Substitutions in a minibinder against a gammaproteobacterial dehydrogenase

The binder covered a mostly helical surface on a dehydrogenase from Gammaproteobacteria. Aromatic and aliphatic side chains lay beside a glycine-containing loop, bordered by a helix rich in acidic residues. All structures and binding effects described here were predicted by computation, and none was measured in the laboratory.

Target sequence: MKDRFEYHWQLFQNFDATLEAFLKQTPDHDPQSCAETLSLLEETREAMTARAHYPEKGQMLLSRMVAHFPAFTPHVQRDLFWFFGGDCLHFLADDEIEKFQVLEERYYDSGEQADYGDLRAQVFGMH

Starting binder, 63 residues: SEEEEYWAWLIESLEGLARRHEREAREAGGEPSPAERERIAARGRRAERFRERVERERERARR

Predicted starting complex, target first:
């Protein structure tokens, strides 16, 4: 059973590894933009590990990534845009936002006791 | 609690999204279409629903 944070921590770990590899192995990227994004990735990793300030750090990271490395954007799980929130929400379609809101309402109604991934699959599997 | 803080962040985020869309429509030099206005309003109503729910639960917890 995974709560909301554990569910997104797994997604973030995959995102962390793949974005870092993408930034370090692509020589055509602007070096300053890469360095700034890698620094913010480290800051976000630290915030997630400490479970403090991670929504703010994560939204800054995703916003920068979309602005400077849009080719990577399709590889990011949509859940992370929702999880970090803030300005990142504008990257989601209205129907995605509605489904994430339903998901959060169901999770809240469960007293934060339901498996978050199970609820997510149920909500996004609906037609 | 951490859950309450996260919900407060989500509410502020949804409210900010509605404000962002309104601002972007104005800065594009035209008025939002009726469909755009309804989308902005719907986002605001969803944010208000979350806020009311959180406030209701906070009120119950304080009793």
């Amino acid at each position: 059973m995974k709560d909301r944070f554990e569910y997104h921590w797994q997604l973030f770990q995959n995102f962390d590894a793949t974005l870092e590899a993408f930034l370090k192995q692509t020589p055509d990227h602007d070096p300053q933009s890469c360095a700034e994004t890698l620094s913010l990735l480290e800051e976000t990793r630290e915030a997630m590990t400490a479970r403090a300030h991670y929504p703010e750090k994560g939204q800054m990271l995703l916003s920068r990534m979309v602005a400077h490395f849009p080719a990577f954007t399709p590889h990011v799980q949509r859940d992370l845009f929702w999880f970090f929130g803030g300005d990142c929400l504008h990257f989601l379609a209205d129907d995605e936002i509605e489904k994430f809101q339903v998901l959060e309402e169901r999770y809240y109604d469960s007293g934060e006791q339901a498996d978050y991934g199970d609820l997510r699959a149920q909500v996004f599997g609906m037609h | 609690s951490e859950e309450e803080e996260y919900w407060a962040w989500l509410i502020e985020s949804l409210e900010g999204l509605a404000r962002r869309h309104e601002r972007e429509a104005r800065e594009a030099g035209g008025e939002p279409s009726p469909a755009e206005r309804e989308r902005i309003a719907a986002r605001g109503r969803r944010a208000e629903r979350f806020r009311e729910r959180v406030e209701r639960e906070r009120e119950r917890a304080r009793r």

The binder's first helix lay across target Trp82, Phe83, Leu89 and the loop at Gly85 and Gly86. Its second helix faced the target's acidic stretch from Asp94 to Asp109. Each round was made from, and compared with, the current lead, initially the starting binder.

1. L10M, R46Y and R56D together were predicted to be neutral. In the first helix, Met10 kept leucine's contact with target Trp82 and touched Gly85 instead of Glu104. In the second, Tyr46 rested against target Gln101 as arginine had, while position 56 made no lasting contact. Similar packing seemed to replace the old, and the current lead was retained.

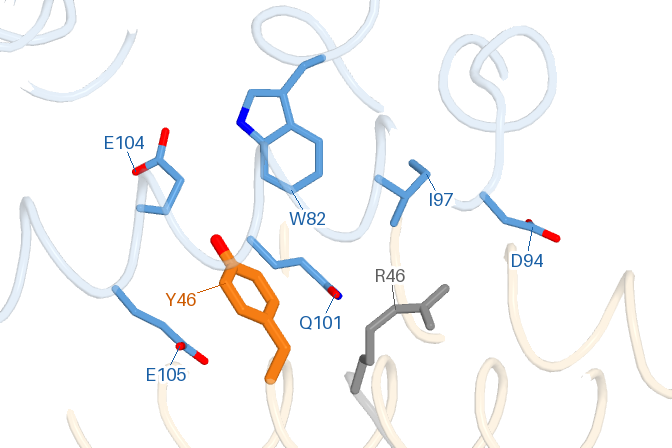
R46Y is shown with the old side chain in gray, the new one in orange, and target residues including Ile97 and Gln101 in blue. Here and below, any dashes link polar atoms that lie close in one sampled model; the discussion ignores those that don't recur across predictions.

2. R56D alone was expected to leave affinity unchanged and was not kept. Neither arginine nor aspartate at this second-helix position engaged the target steadily, which probably explained why a charge reversal was tolerated.

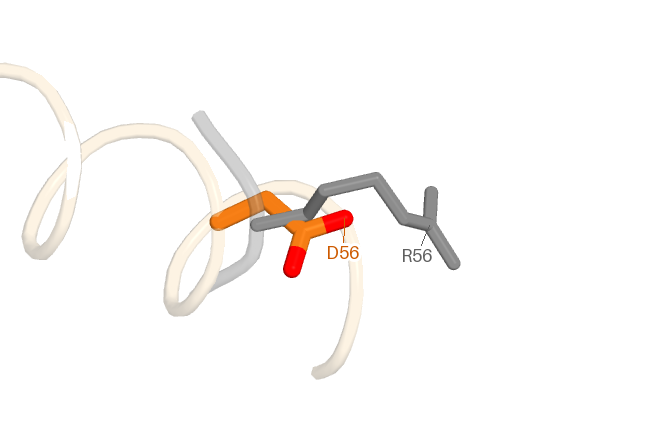
R56D is shown with no target residue near enough to be drawn.

3. The variant with Y6Q, W7H and L17Y was predicted to bind more weakly. These first-helix residues formed new hydrogen bonds to target Arg4, Tyr108 and Asp94, respectively. However, binder position 7 lost its packing against target Glu104, and binder Glu2 and Glu3 lost their salt bridges to target Arg51 and Arg4. The added polar contacts apparently did not make up for the losses, though no single substitution could be blamed.

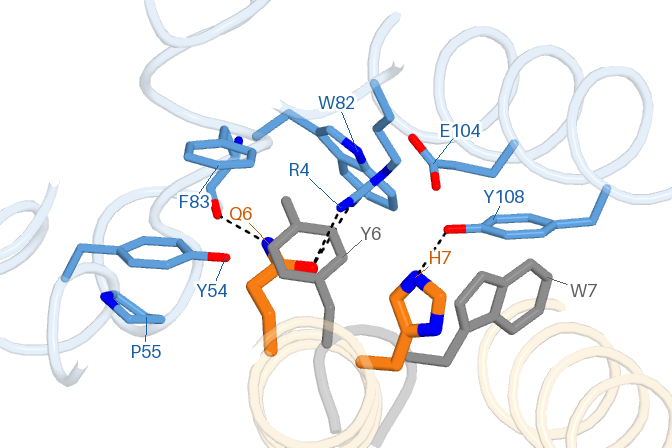
Y6Q and W7H are shown near target Arg4, Phe83, Glu104 and Tyr108.

4. R46K, R49A and R53E were predicted to be neutral as a set and were not carried forward. Binder Lys46 touched target Glu98 rather than Gln101, Ala49 gave up the salt bridge to target Glu105, and Glu53 faced target Asp109 with a like charge where arginine had paired with it. The tolerance suggested that these second-helix salt bridges contributed little in the starting binder, as is common for ion pairs exposed to water.

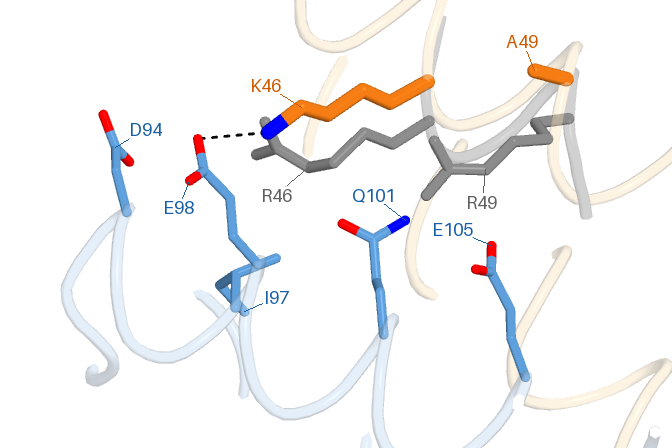
R46K and R49A are shown beside target Glu98, Gln101 and Glu105.

5. Combining L14S, R20K and R53E was expected to reduce affinity greatly. The variant could not be placed reliably on the target, so its contacts were unknown. In the current lead, Leu14 sat against target Trp82, Leu89 and Gln101, and Arg20 hydrogen-bonded to target His90. Since R53E had been tolerated in round 4, putting a small polar serine in leucine's largely hydrophobic site was a plausible cause, but it was not tested alone.

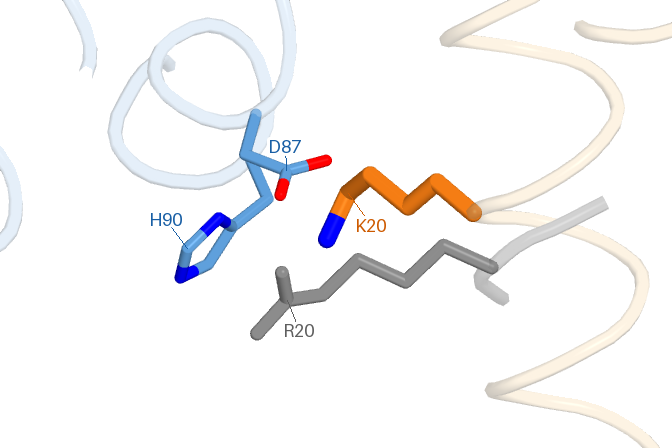
R20K is shown near target Asp87 and His90, with the variant superimposed on the earlier design's pose.

6. With W7M, W9T and R39Y, the design was expected to be a weaker binder, and its bound arrangement was uncertain. Binder Trp7 had covered target Glu104 and Tyr108, Trp9 had lain against target Pro55, Glu56 and Gly86, and Arg39 had paired with target Asp94. Removing the broad indole rings may have cost packing, although the lost charge could also have mattered.

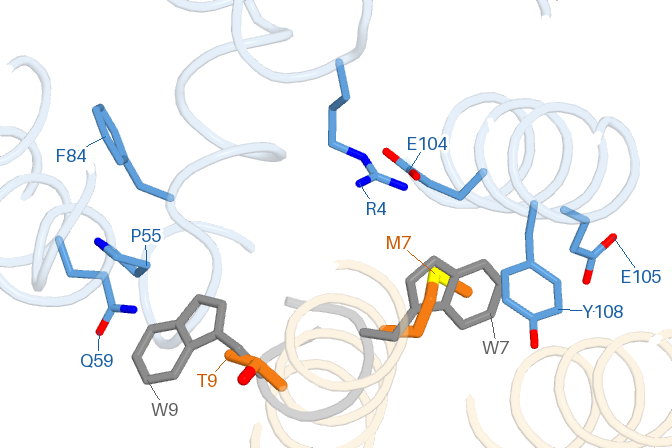
W9T and W7M are shown with target Pro55, Phe84, Glu104 and Tyr108.

7. E3N, R20T and R39K were predicted to leave binding about the same and were not adopted. Binder Asn3 replaced a salt bridge to target Arg4 with hydrogen bonds to Arg4 and Glu112, removing a negative charge near the latter. Binder Thr20 still touched target His90 without hydrogen-bonding to it, and Lys39 scarcely reached target Asp94. Relief of repulsion may have offset the weakened polar contacts.

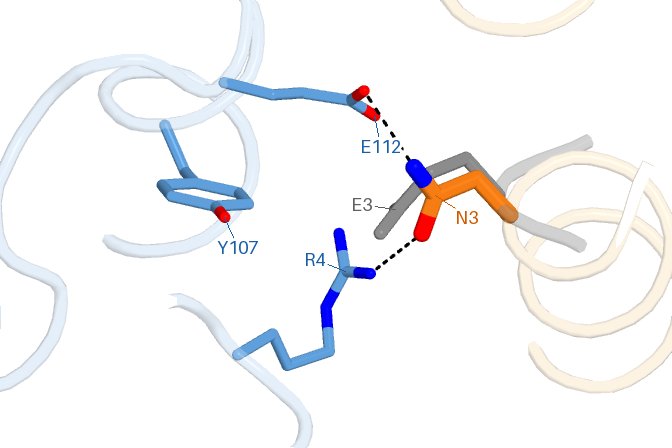
E3N is shown with target Arg4, Tyr107 and Glu112.

8. R46L was predicted to be neutral, leaving the current lead in place. Leucine lay against target Gln101 as arginine had, and nearby binder Arg39 and Arg43 gained packing against target Asp94 and Ile97, respectively. Position 46 therefore seemed able to do its job without a positive charge.

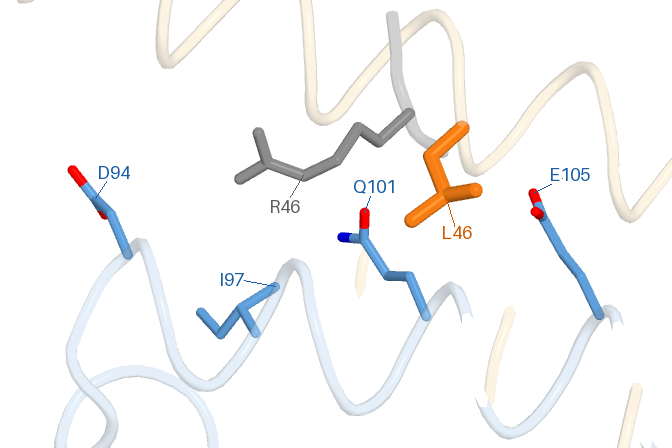
R46L is shown among target Asp94, Ile97, Gln101 and Glu105.

9. The combination of E3L, R39S and R53E was predicted to be deleterious. Binder Leu3 lost the salt bridge to target Arg4, Ser39 held target Asp94 by a hydrogen bond instead of an ion pair, and Glu53 brought a negative charge close to target Glu105. Each position had tolerated a change before, so the cost may have been cumulative, or may have reflected leucine's inability to hydrogen-bond as Asn3 had.

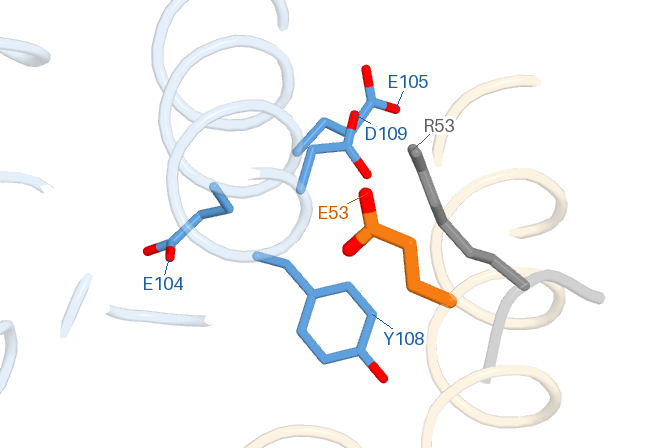
R53E is shown with target Glu104, Glu105, Tyr108 and Asp109.

10. L14F was expected to have little effect on affinity and was not kept. Phenylalanine preserved the contacts with target Trp82 and Leu89 and reached Ile97 in place of Gln101. Binder Trp7, Leu10 and Ser13 each lost some packing, suggesting that the site accommodated a larger hydrophobic group without net benefit.

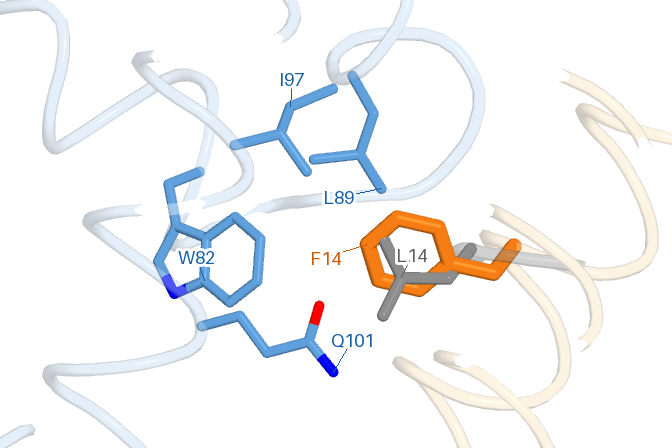
L14F is shown among target Trp82, Leu89, Ile97 and Gln101.

11. The E57S variant was predicted to bind about as tightly as the current lead, which stayed. Glutamate, late in the second helix, had leaned on target Tyr108, whereas the shorter serine only grazed it. That contact appeared dispensable.

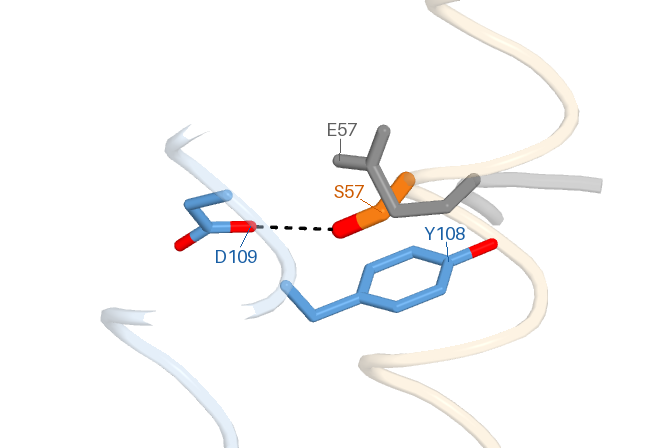
E57S is shown near target Tyr108 and Asp109, with the old binder superimposed on the new pose.

12. W9I was predicted to be strongly deleterious, and no dependable model of the complex emerged. The tryptophan had packed against target Pro55, Glu56 and Gly86 while hydrogen-bonding to the backbone of Phe84. Isoleucine offers neither a flat ring nor a side-chain hydrogen-bond donor, so hydrophobicity alone seemed insufficient here.

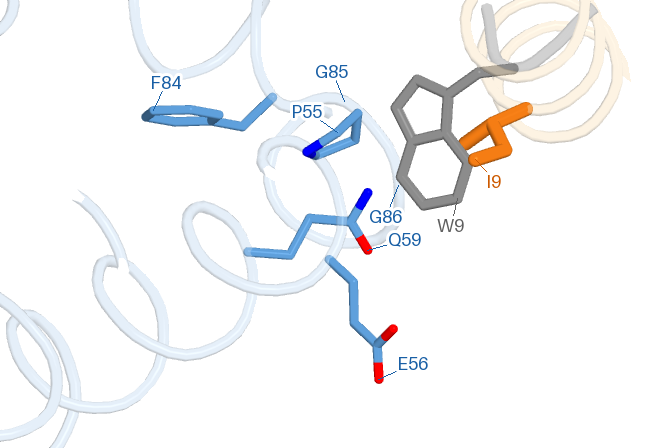
W9I is shown with target Pro55, Glu56, Phe84 and Gly86.

13. The variant with R43L, R46Y and R56D was predicted to bind much more tightly and became the current lead. Binder Leu43 gave up a salt bridge to target Asp94 and lightly brushed Ile97. Binder Tyr46 packed against target Ile97 as well as Gln101, while Asp56 hardly met target Tyr108. Because R46Y and R56D had appeared in neutral round 1, R43L seemed important, perhaps by helping the tyrosine form a less charged surface over target Ile97. The modest contact changes did not fully explain so large a gain.

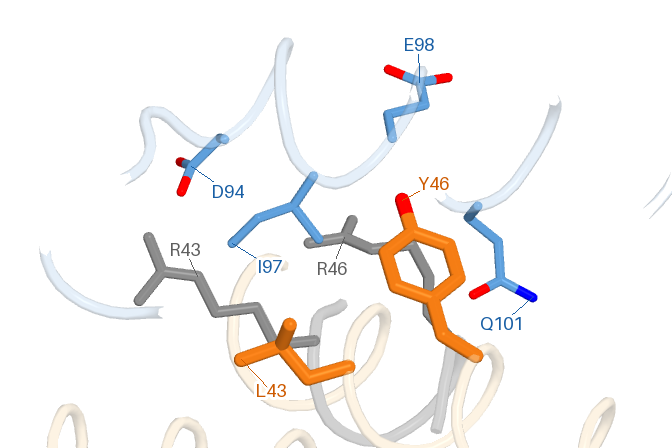
R46Y and R43L are shown with target Asp94, Ile97, Glu98 and Gln101.

14. E2I was expected to reduce affinity. Glutamate at the start of the first helix had formed a salt bridge with target Arg51, whereas isoleucine found no steady partner. Losing that charge pair probably outweighed the contacts gained by binder Leu10 and Tyr46.

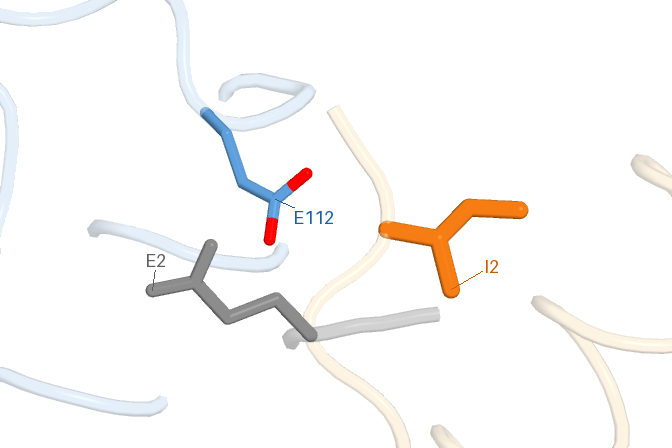
E2I is shown with target Glu112, with the old binder overlaid on the new pose.

15. S13A, L14I and R39P gave what was expected to be a much weaker binder. Binder Ala13 stayed against the target's glycine loop but lost serine's hydrogen bond to the Gly86 backbone. Binder Ile14 only skimmed target Leu89, where leucine had packed, and Pro39 lost the salt bridge to target Asp94. Proline can also distort a helix, so any of the three might have contributed.

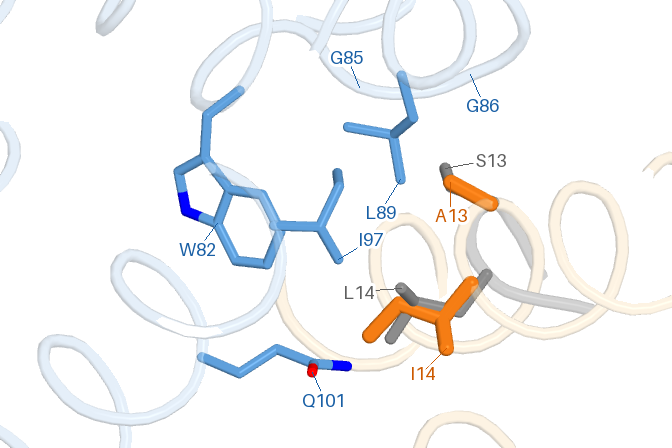
S13A and L14I are shown near target Trp82, Gly85, Gly86 and Leu89.

16. The W9Q variant was predicted to bind more weakly. Glutamine kept the hydrogen bond to the target's Phe84 backbone and the contact with Pro55, but no longer covered Glu56, Gln59, Gly85 or Gly86. Binder Tyr6 also lost its hydrogen bond to the backbone of target Phe83. Alongside rounds 6 and 12, this suggested that both the donor and the broad ring of tryptophan mattered.

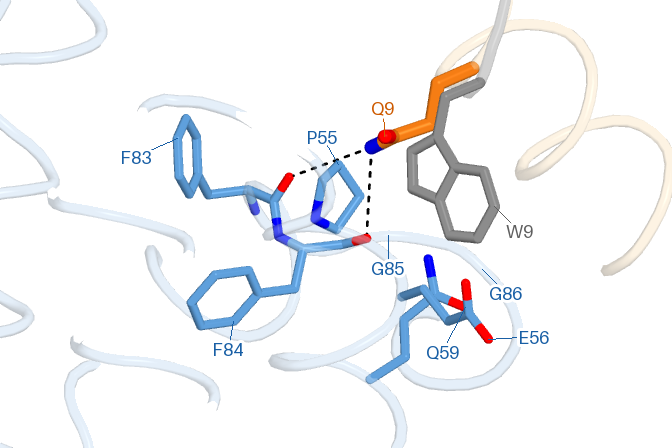
W9Q is shown with target Pro55, Glu56, Gln59, Phe84 and Gly86.

17. E57W was predicted to be neutral and was not adopted. In the current lead, Glu57 hydrogen-bonded to target Tyr108, and tryptophan packed against that residue instead. As with serine in round 11, this position seemed indifferent to the kind of contact it made.

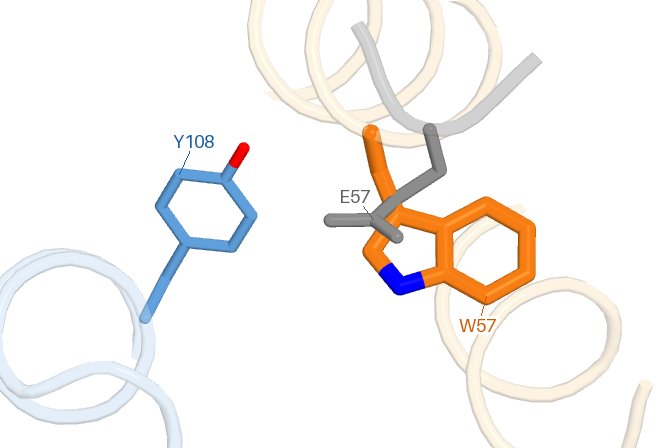
E57W is shown beside target Tyr108.

18. L10M alone was expected to enhance affinity, and the variant became the current lead. Methionine touched target Trp82 just as leucine had, so its own contacts did not explain the gain. Elsewhere, binder Arg53 acquired a salt bridge to target Glu104, while it and binder Phe50 lost some packing. The flexible, unbranched methionine may have fitted better in this setting, although it had brought no evident benefit within the round 1 combination.

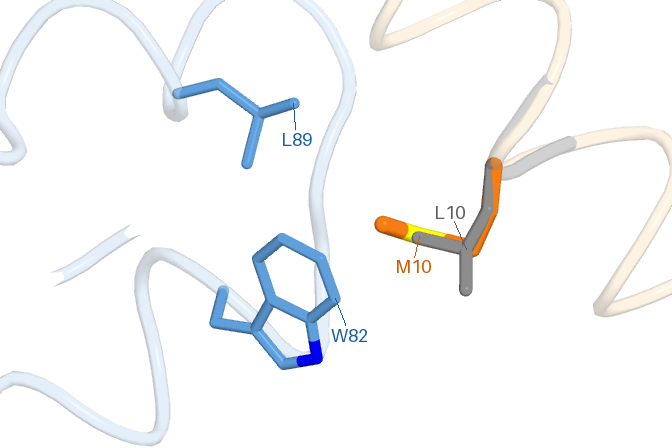
L10M is shown with target Trp82 and Leu89.

19. R20M, R49I and R53K together were expected to reduce affinity sharply. Binder Met20 lost the hydrogen bond to target His90, Ile49 lost the salt bridge to target Glu105, and Lys53 paired with target Glu112 instead of Glu104. The binder also moved on the surface, and its Glu2 and Glu3 lost their salt bridges. Since all three positions had tolerated other substitutions in the starting binder, the penalty may have come from this combined rearrangement.

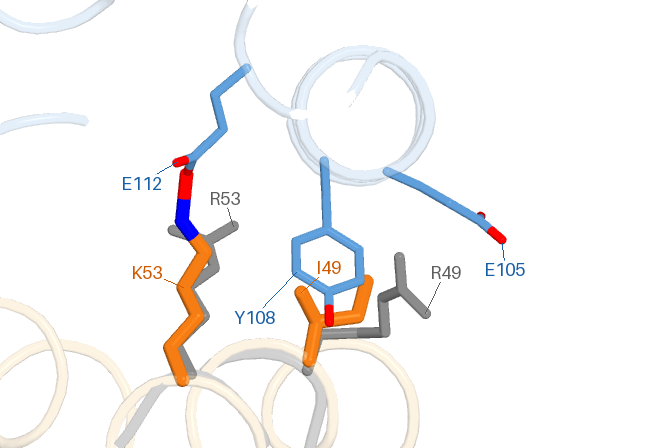
R53K and R49I are shown near target Glu105, Tyr108 and Glu112, with the old binder overlaid on the new pose.

The best design overall was that of round 18, which carried L10M, R43L, R46Y and R56D and was predicted to bind much more tightly than the start. It differed from the neutral round 1 variant only by R43L, supporting a major role for Leu43 when the other three substitutions were present.

Final binder sequence: SEEEEYWAWMIESLEGLARRHEREAREAGGEPSPAERERIAALGRYAERFRERVEDERERARR

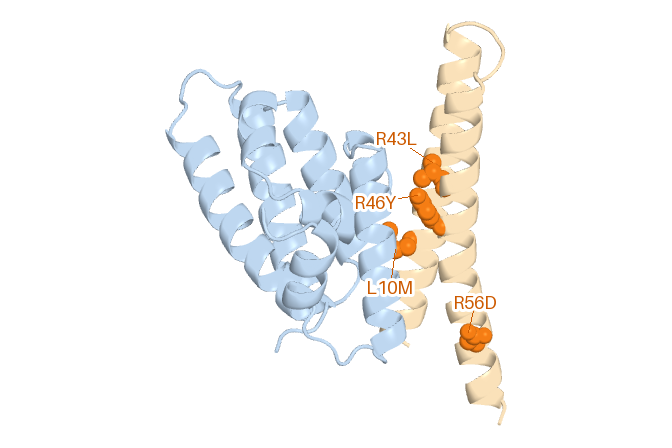
The final complex is shown with the target in pale blue, the binder in pale orange, and the side chains that differ from the start as orange spheres.

Against this target, the predictions favored a first helix anchored by Trp9, whose ring covered the region around target Pro55 while hydrogen-bonding to the Phe84 backbone. They also favored an acidic Glu2 opposite target Arg51, Met10 against target Trp82, and leucine or phenylalanine at binder position 14 near target Leu89. Support for keeping the binder's aromatic Tyr6 and Trp7 and hydrogen-bonding Ser13 came only from combined substitutions. On the second helix, the preference was for Leu43 with Tyr46 near target Ile97, rather than arginines, despite the acidic surroundings. Binder positions 56 and 57 were permissive.

The predictions argued against smaller side chains at binder position 9 and a hydrophobic replacement at position 2. With less certainty, they disfavored serine or isoleucine at 14, proline at 39, and replacing the binder's Arg20, Arg49 and Arg53 all at once.